Interviewer: A tyrosine on one strand of a bacterial growth inhibitor sits in the middle of the site where our nanobody is modelled to bind.

The target sequence is: MTKYKFGDIVLVIFPQTDGGLKKRPAMAVLDIGDDDIVLAPITTTPRKGKGDYKIKDWQMGGLLNESWLRLAKVTCIEKVDIEYSLGHISSFDKIKIVSIWKRLF

The starting nanobody is: QVQLQESGGGLVQPGGSLRLSCAASGSVSSIYAMGWYRQAPGKQRELVAAINIYGVTSYADSVKGRFTISRDNAKNTVYLQMNSLKPEDTAVYYCTALVTINLELYWGQGTQVTVSS

Backbone model:
């Protein structure tokens, strides 16, 4: 299994029993090298809540549109549900994201 | 729709090199990213390398430093240069393309890479 670094942006599949698939971008938060990964979801819906961050360099990070990272909504998923690697956050966004993350505690 | 044609697979000794190619045709303006999956017998498929329209690349840890993905935008073709091949790299390699509109992933038919030891 691939080991993802903090800030890697990936496309995650949520398989649906009705035959549909829901695909969403997410940022890797923690990967200890096993079969699971902690991700923070990314959305194109503007968000202003605690732990939400408007990604400055979304295009350099491999996203198609302006996007918001939801650091308070992290979830653990199986790595097999990662379909594709899209990119990585910029150094500028990383500084901001780490700052926000630390303030949540 | 997008069609993907792979070439360049084969049999190689450990430590050898191969270059895979994948040409995309059809609705190529909708392609957001291209890349390579591989699947060994009895194993789950894994994403090996990808390159998006901005030139951003990503690699599986197992191939970093040995494999290089590149893209010729004029030909809508991606390449996977595979150096220092190991028996563990033996697999069917599938070209893939991610399309912007629906995030649909298109697959080639696959090309066999065999690294004998």
């Amino acid at each position: 299994m691939t080991k993802y670094k903090f800030g890697d942006i990936v496309l995650v599949i949520f398989p649906q029993t009705d035959g549909g698939l829901k695909k969403r971008p997410a940022m890797a938060v923690l990967d200890i090298g096993d079969d699971d990964i902690v991700l923070a979801p990314i959305t194109t819906t503007p968000r202003k809540g605690k732990g939400d961050y408007k990604i400055k360099d979304w295009q350099m990070g491999g996203l198609l549109n302006e996007s918001w990272l939801r650091l308070a909504k992290v979830t653990c998923i199986e790595k097999v549900d990662i379909e594709y690697s899209l990119g990585h956050i910029s150094s500028f966004d990383k500084i901001k994201i780490v700052s926000i993350w630390k303030r949540l505690f | 729709q997008v069609q993907l044609q792979e070439s360049g697979g084969g049999l190689v000794q450990p430590g050898g090199s191969l270059r895979l190619s994948c040409a995309a045709s059809g609705s190529v303006s909708s392609i957001y990213a291209m890349g390579w999956y591989r699947q060994a017998p009895g194993k789950q498929r894994e994403l090996v390398a990808a390159i998006n329209i901005y030139g951003v690349t990503s690699y599986a840890d197992s191939v970093k430093g040995r494999f290089t993905i590149s893209r010729d935008n004029a030909k809508n073709t991606v390449y996977l240069q595979m150096n220092s091949l190991k028996p563990e790299d033996t697999a069917v390699y599938y070209c893939t393309a991610l399309v912007t509109i629906n995030l649909e992933l298109y697959w080639g038919q696959g090309t066999q890479v065999t690294v004998s030891s």

What surrounds that tyrosine?

Designer: It is the target's Tyr84, enclosed by the binder's Ala33, Tyr37, Leu47, Ala50, Thr96, Leu98 and Leu105. Numbering runs sequentially along each chain, without an antibody scheme. Every structure and outcome here is a model's prediction, and none is a laboratory measurement. Each step is compared with the incumbent, the best design so far.

Interviewer: Is predicted binding worse or better with A33L, in CDR1?

Designer: Far worse. The binder's Ala33 rests against the target's Tyr84, and with leucine the model finds no convincing way to dock. A methyl group probably fills the space beside the ring, leaving no room for a branched chain. Alanine stays.

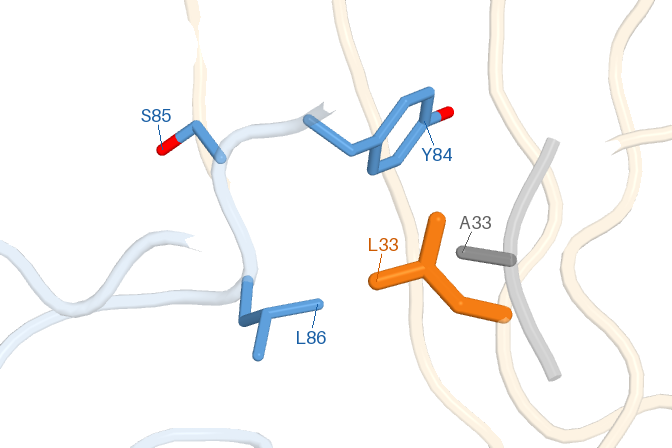
A33L beside the target's Tyr84, Ser85 and Leu86, with the old side chain gray, the new one orange and target residues blue. Each close-up shows one of several predicted models, with close polar atoms joined by dashes; the description keeps to bonds found in a majority of the models.

Interviewer: Would you expect S58K, in CDR2, to destabilise the complex?

Designer: Yes, the prediction is severe destabilisation. The binder's Ser58 only grazes the target's Ser85, yet lysine leaves no reliable binding arrangement. Losing so slight a contact hardly explains that. The added positive charge may be unwelcome, but that is a guess.

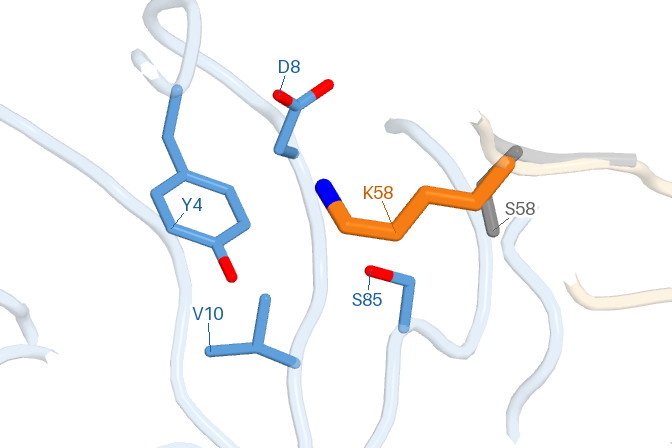
S58K laid onto the earlier design's pose, near the target's Tyr4, Asp8 and Ser85.

Interviewer: With L103Y, in CDR3, is modelled binding tightened or loosened?

Designer: Tightened, by the look of it. The binder's Leu103 lies against the target's Leu11 and Lys23, with a backbone hydrogen bond to Lys23. Tyrosine keeps all that and also reaches the target's Leu64. The broader ring seems to cover more of this nonpolar patch, and the variant becomes the incumbent.

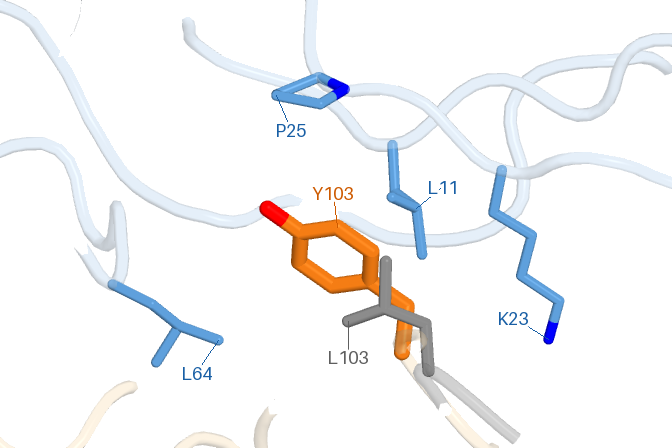
L103Y among the target's Leu11, Lys23, Pro25 and Leu64.

Interviewer: Would Y103D tighten or loosen the predicted grip?

Designer: Loosen it greatly. The tyrosine's contacts give way to an uncertain placement of the whole binder. Aspartate might seem a natural partner for the target's Lys23, but it is short and charged, and presumably a poor cover for the neighbouring leucines.

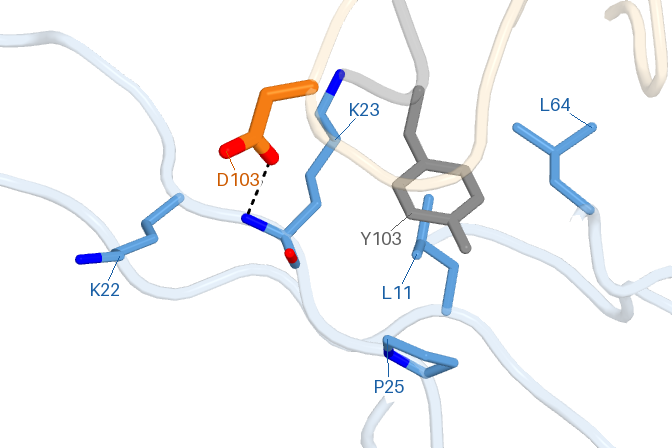
Y103D near the target's Leu11, Lys23, Pro25 and Leu64.

Interviewer: Relative to the incumbent, would T96R be expected to raise or lower binding?

Designer: Lower it sharply, most likely. The binder's Thr96, in CDR3, touches the target's Tyr84 and hydrogen bonds to it through both backbone and side chain. With arginine, no credible complex emerges. A long, charged chain probably cannot fit where the small threonine sits.

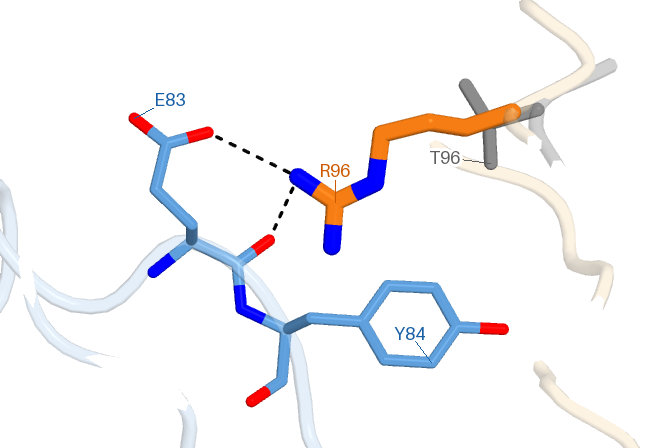
T96R beside the target's Glu83 and Tyr84.

Interviewer: Assume Y103R is introduced. Is binding predicted to drop?

Designer: Yes, predicted to drop, though less than with aspartate. Arginine keeps the backbone bond to the target's Lys23 and the contact with Leu11, but no longer packs against Lys23 or Leu64. Elsewhere, the binder's Asp61 loses its hydrogen bond to the backbone of the target's Lys3. Arginine's hydrocarbon stem may partly stand in for the ring, while its charge suits a lysine neighbour poorly. Tyrosine stays.

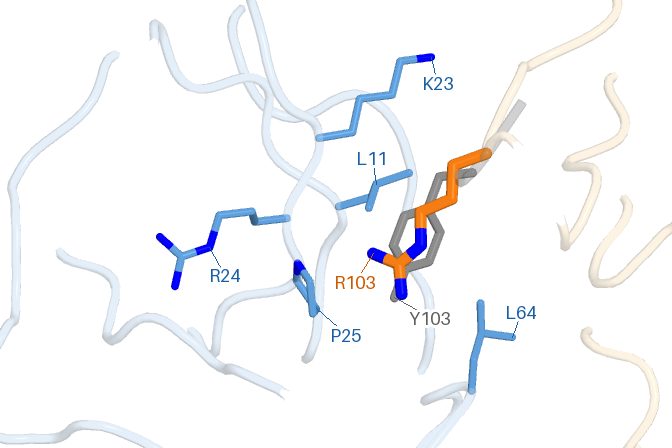
Y103R near the target's Leu11, Lys23, Pro25 and Leu64.

Interviewer: Does binding come out worse or better with Y54W, in CDR2?

Designer: Neither; the prediction is about unchanged. The binder's Tyr54 touches and hydrogen bonds to the target's Gln59. Tryptophan bonds to that residue's backbone instead and adds contact with the target's Met60. This looks like an even exchange, so the incumbent stands.

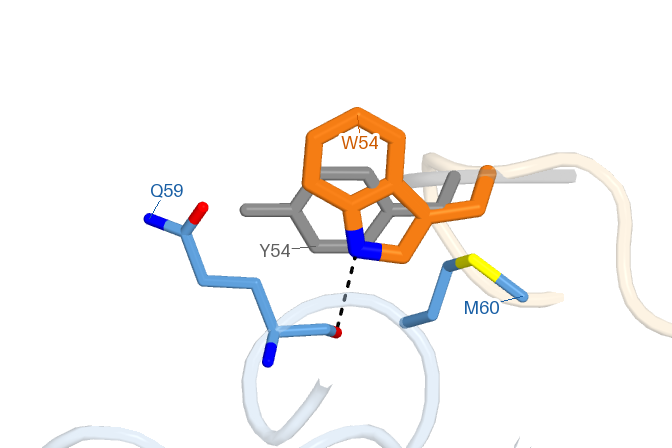
Y54W beside the target's Gln59 and Met60.

Interviewer: Would you expect S58W to destabilise the complex?

Designer: No, the complex is predicted to be stabilised. Where serine scarcely meets the target's Ser85, tryptophan lies across Thr2, Tyr4 and Ser85. The binder's Asn52 also gains a hydrogen bond to the backbone of the target's Met60, while the binder's Ala50 loses contact with the target's Tyr84. The large, neutral ring probably covers previously unused surface, which suggests that size alone is not lysine's problem here. The new incumbent carries L103Y+S58W.

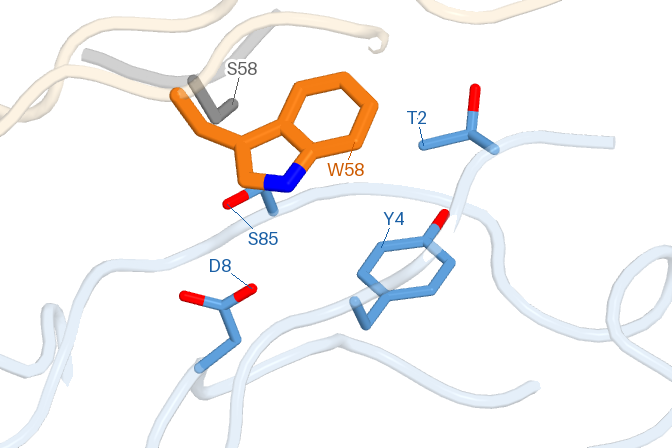
S58W among the target's Thr2, Tyr4, Asp8 and Ser85.

Interviewer: With L105R, in CDR3, is modelled binding tightened or loosened?

Designer: Much loosened, by the look of it. The binder's Leu105 nestles against the target's Glu83 and Tyr84, and the arginine variant cannot be placed with confidence. Although the glutamate offers an opposite charge, nonpolar packing beside the tyrosine appears to matter more.

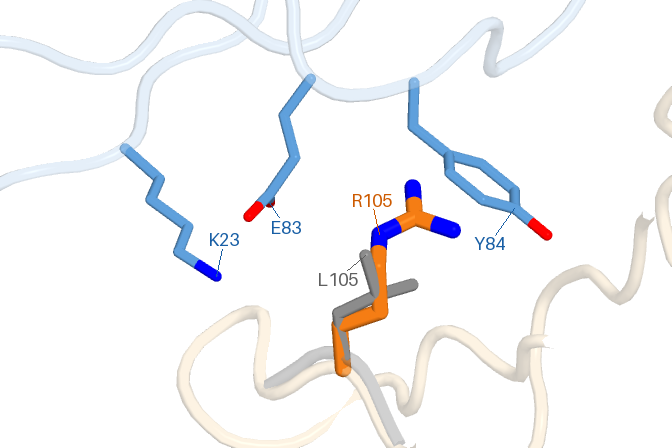
L105R laid onto the earlier design's pose, near the target's Lys23, Glu83 and Tyr84.

Interviewer: Now that the binder has Trp58, would Y54W tighten or loosen the predicted grip?

Designer: Neither, likely. The binder's Tyr54 now contacts the target's Gln59 and Met60. Tryptophan gains a hydrogen bond to the Gln59 backbone but gives up Met60, with no evident net benefit.

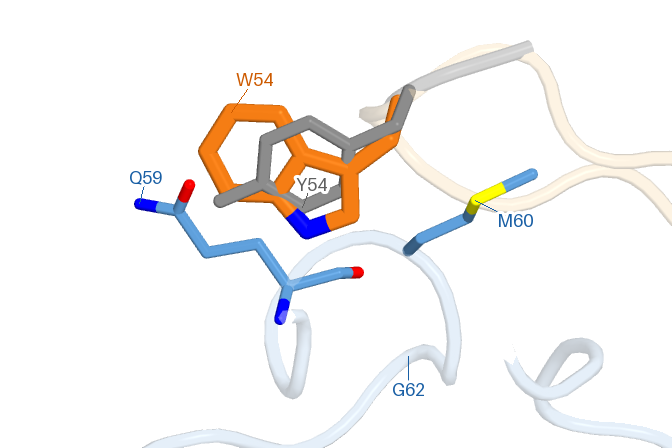
Y54W near the target's Gln59, Met60 and Gly62.

Interviewer: Would Y32I, in CDR1, be expected to raise or lower binding?

Designer: Raise it, most likely. The binder's Tyr32 touches the target's Gly62, Leu64 and Leu86, whereas isoleucine retains only Leu64, so the local contacts don't explain the gain. Farther away, the binder's Asp61 picks up packing and a backbone hydrogen bond with the target's Thr2. Perhaps the smaller side chain lets the nanobody settle differently. The incumbent is now L103Y+S58W+Y32I.

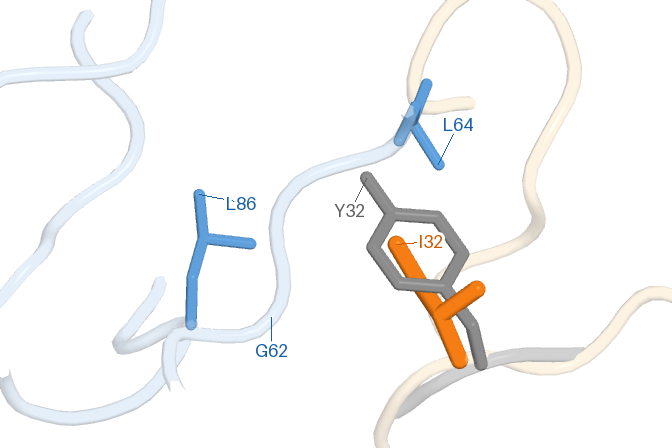
Y32I beside the target's Gly62, Leu64 and Leu86.

Interviewer: Assume Y54W is introduced on that background. Is binding predicted to drop?

Designer: No, predicted to stay level. Both rings rest on the target's Gln59 and Met60. Either aromatic apparently serves, and tyrosine is retained.

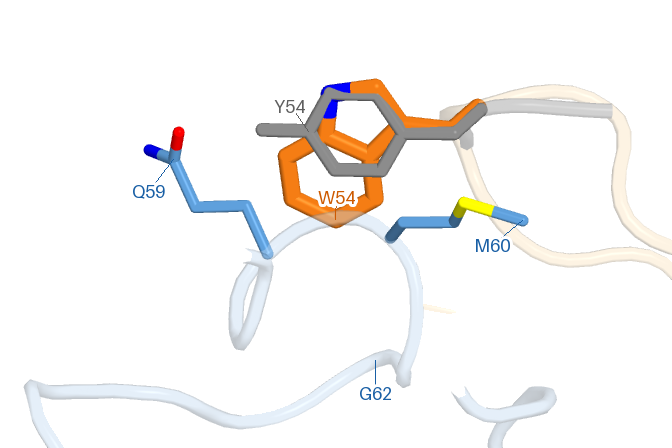
Y54W with the target's Gln59, Met60 and Gly62.

Interviewer: Is predicted binding worse or better with A97W, in CDR3?

Designer: Neither; essentially unchanged. Alanine and tryptophan both only skim the target's Tyr84. Neighbouring side chains on a strand usually face opposite ways, so this one may point away from the surface that the binder's Thr96 and Leu98 engage. The replacement is not kept.

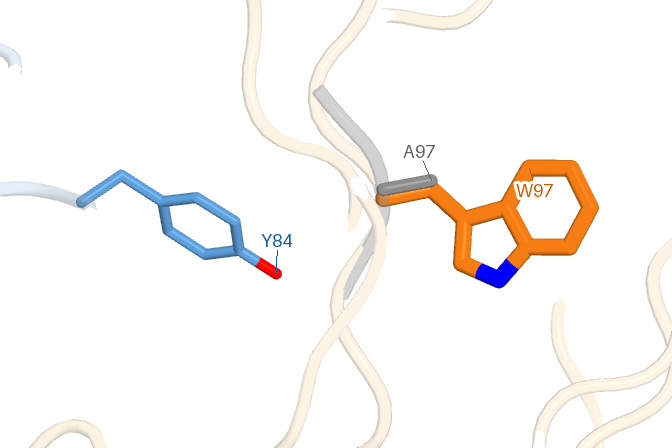
A97W near the target's Tyr84.

Interviewer: Would you expect E104Q, also in CDR3, to destabilise the complex?

Designer: No, predicted stability stays about the same. The binder's Glu104 has only marginal contact with the target's Lys23, as does glutamine. The negative charge seems to contribute little, and the incumbent is unchanged.

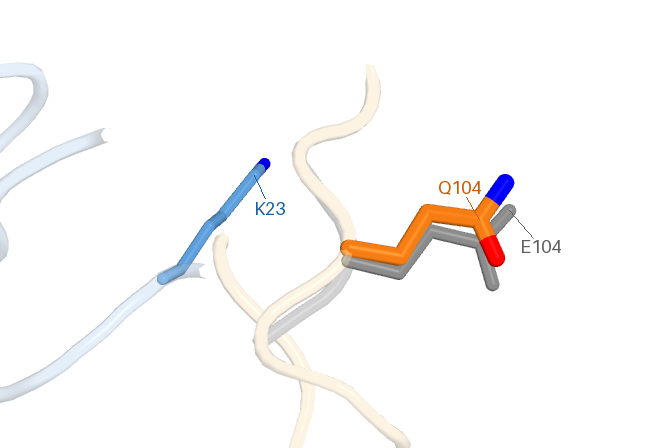
E104Q near the target's Lys23.

Interviewer: With Y103D in the present incumbent, is modelled binding tightened or loosened?

Designer: Drastically loosened, by the look of it. The binder's Tyr103 now spans the target's Leu11, Lys23, Pro25, Leu64 and Leu86, and aspartate again yields no dependable complex. The gains elsewhere apparently cannot make up for putting a short, charged group on this largely nonpolar patch.

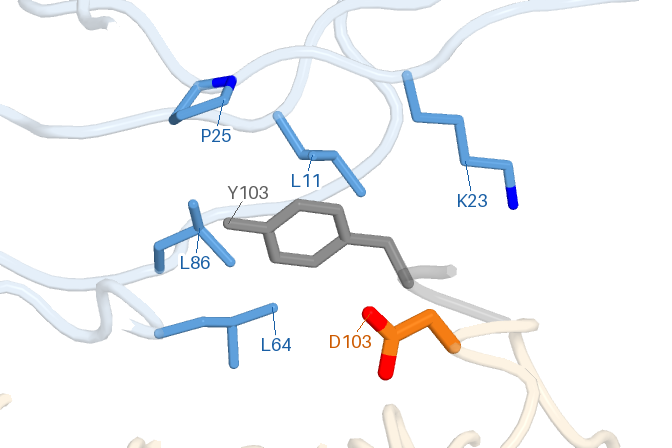
Y103D laid onto the earlier design's pose, among the target's Leu11, Lys23, Pro25, Leu64 and Leu86.

Interviewer: Would M34W, in CDR1, tighten or loosen the predicted grip?

Designer: Neither, likely. Methionine and tryptophan alike hardly meet the target's Tyr84. This position usually faces a nanobody's own core, so extra bulk probably offers the target nothing. Methionine stays.

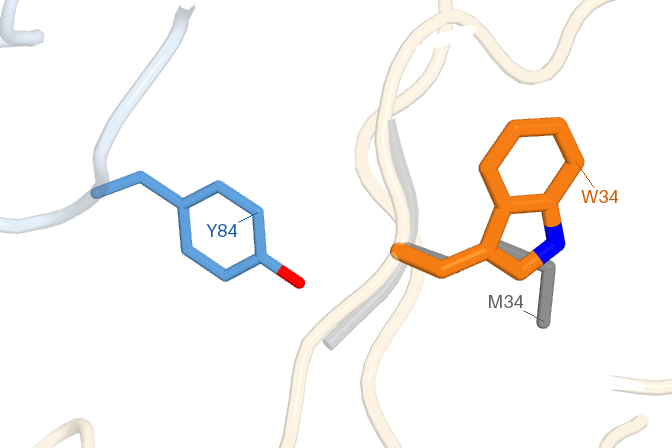
M34W near the target's Tyr84.

Interviewer: Would Y103W be expected to raise or lower binding?

Designer: Neither; it would likely leave binding unchanged. Tryptophan covers the same target residues, Leu11, Lys23, Pro25, Leu64 and Leu86, and keeps the backbone bond to Lys23. The aromatic surface seems to count for more than tyrosine's hydroxyl. The incumbent holds.

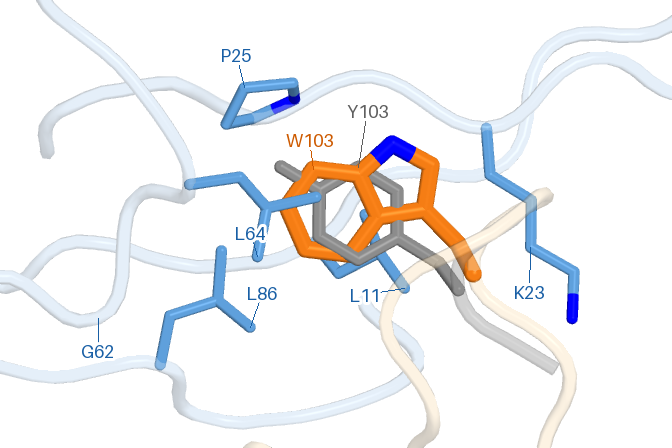
Y103W among the target's Leu11, Lys23, Pro25, Leu64 and Leu86.

Interviewer: Which design comes out best overall?

Designer: The one with Y32I+S58W+L103Y. Its predicted binding is far better than the starting nanobody's, and its interface is modelled with confidence.

Its sequence is: QVQLQESGGGLVQPGGSLRLSCAASGSVSSIIAMGWYRQAPGKQRELVAAINIYGVTWYADSVKGRFTISRDNAKNTVYLQMNSLKPEDTAVYYCTALVTINYELYWGQGTQVTVSS

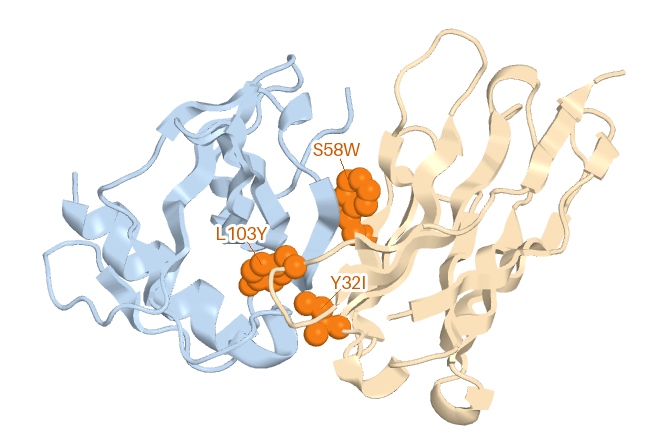
The whole final complex, with the target pale blue, the binder pale orange and the side chains that differ from the start as orange spheres.

Interviewer: What does this target want from a binder?

Designer: The predictions favor a snug, uncharged pocket around the target's Tyr84. On the binder, that means a small Ala33, a hydrogen-bonding Thr96 and a nonpolar Leu105. Gly35, Tyr37, Leu47 and Leu98 complete the pocket, though no step tests them.

Beyond it, they favor aromatic rings: tyrosine or tryptophan at binder position 103, over the target's Leu11, Lys23 and Leu64, and tryptophan at binder position 58, over the target's Thr2, Tyr4 and Ser85. Either ring suits binder position 54, while position 32 does better with isoleucine than tyrosine. The replacements at binder positions 34, 97 and 104 make little difference.

What they argue against is extra bulk at binder position 33 and the charged side chains tried at 58, 96, 103 and 105, even where the target has an opposite charge close by.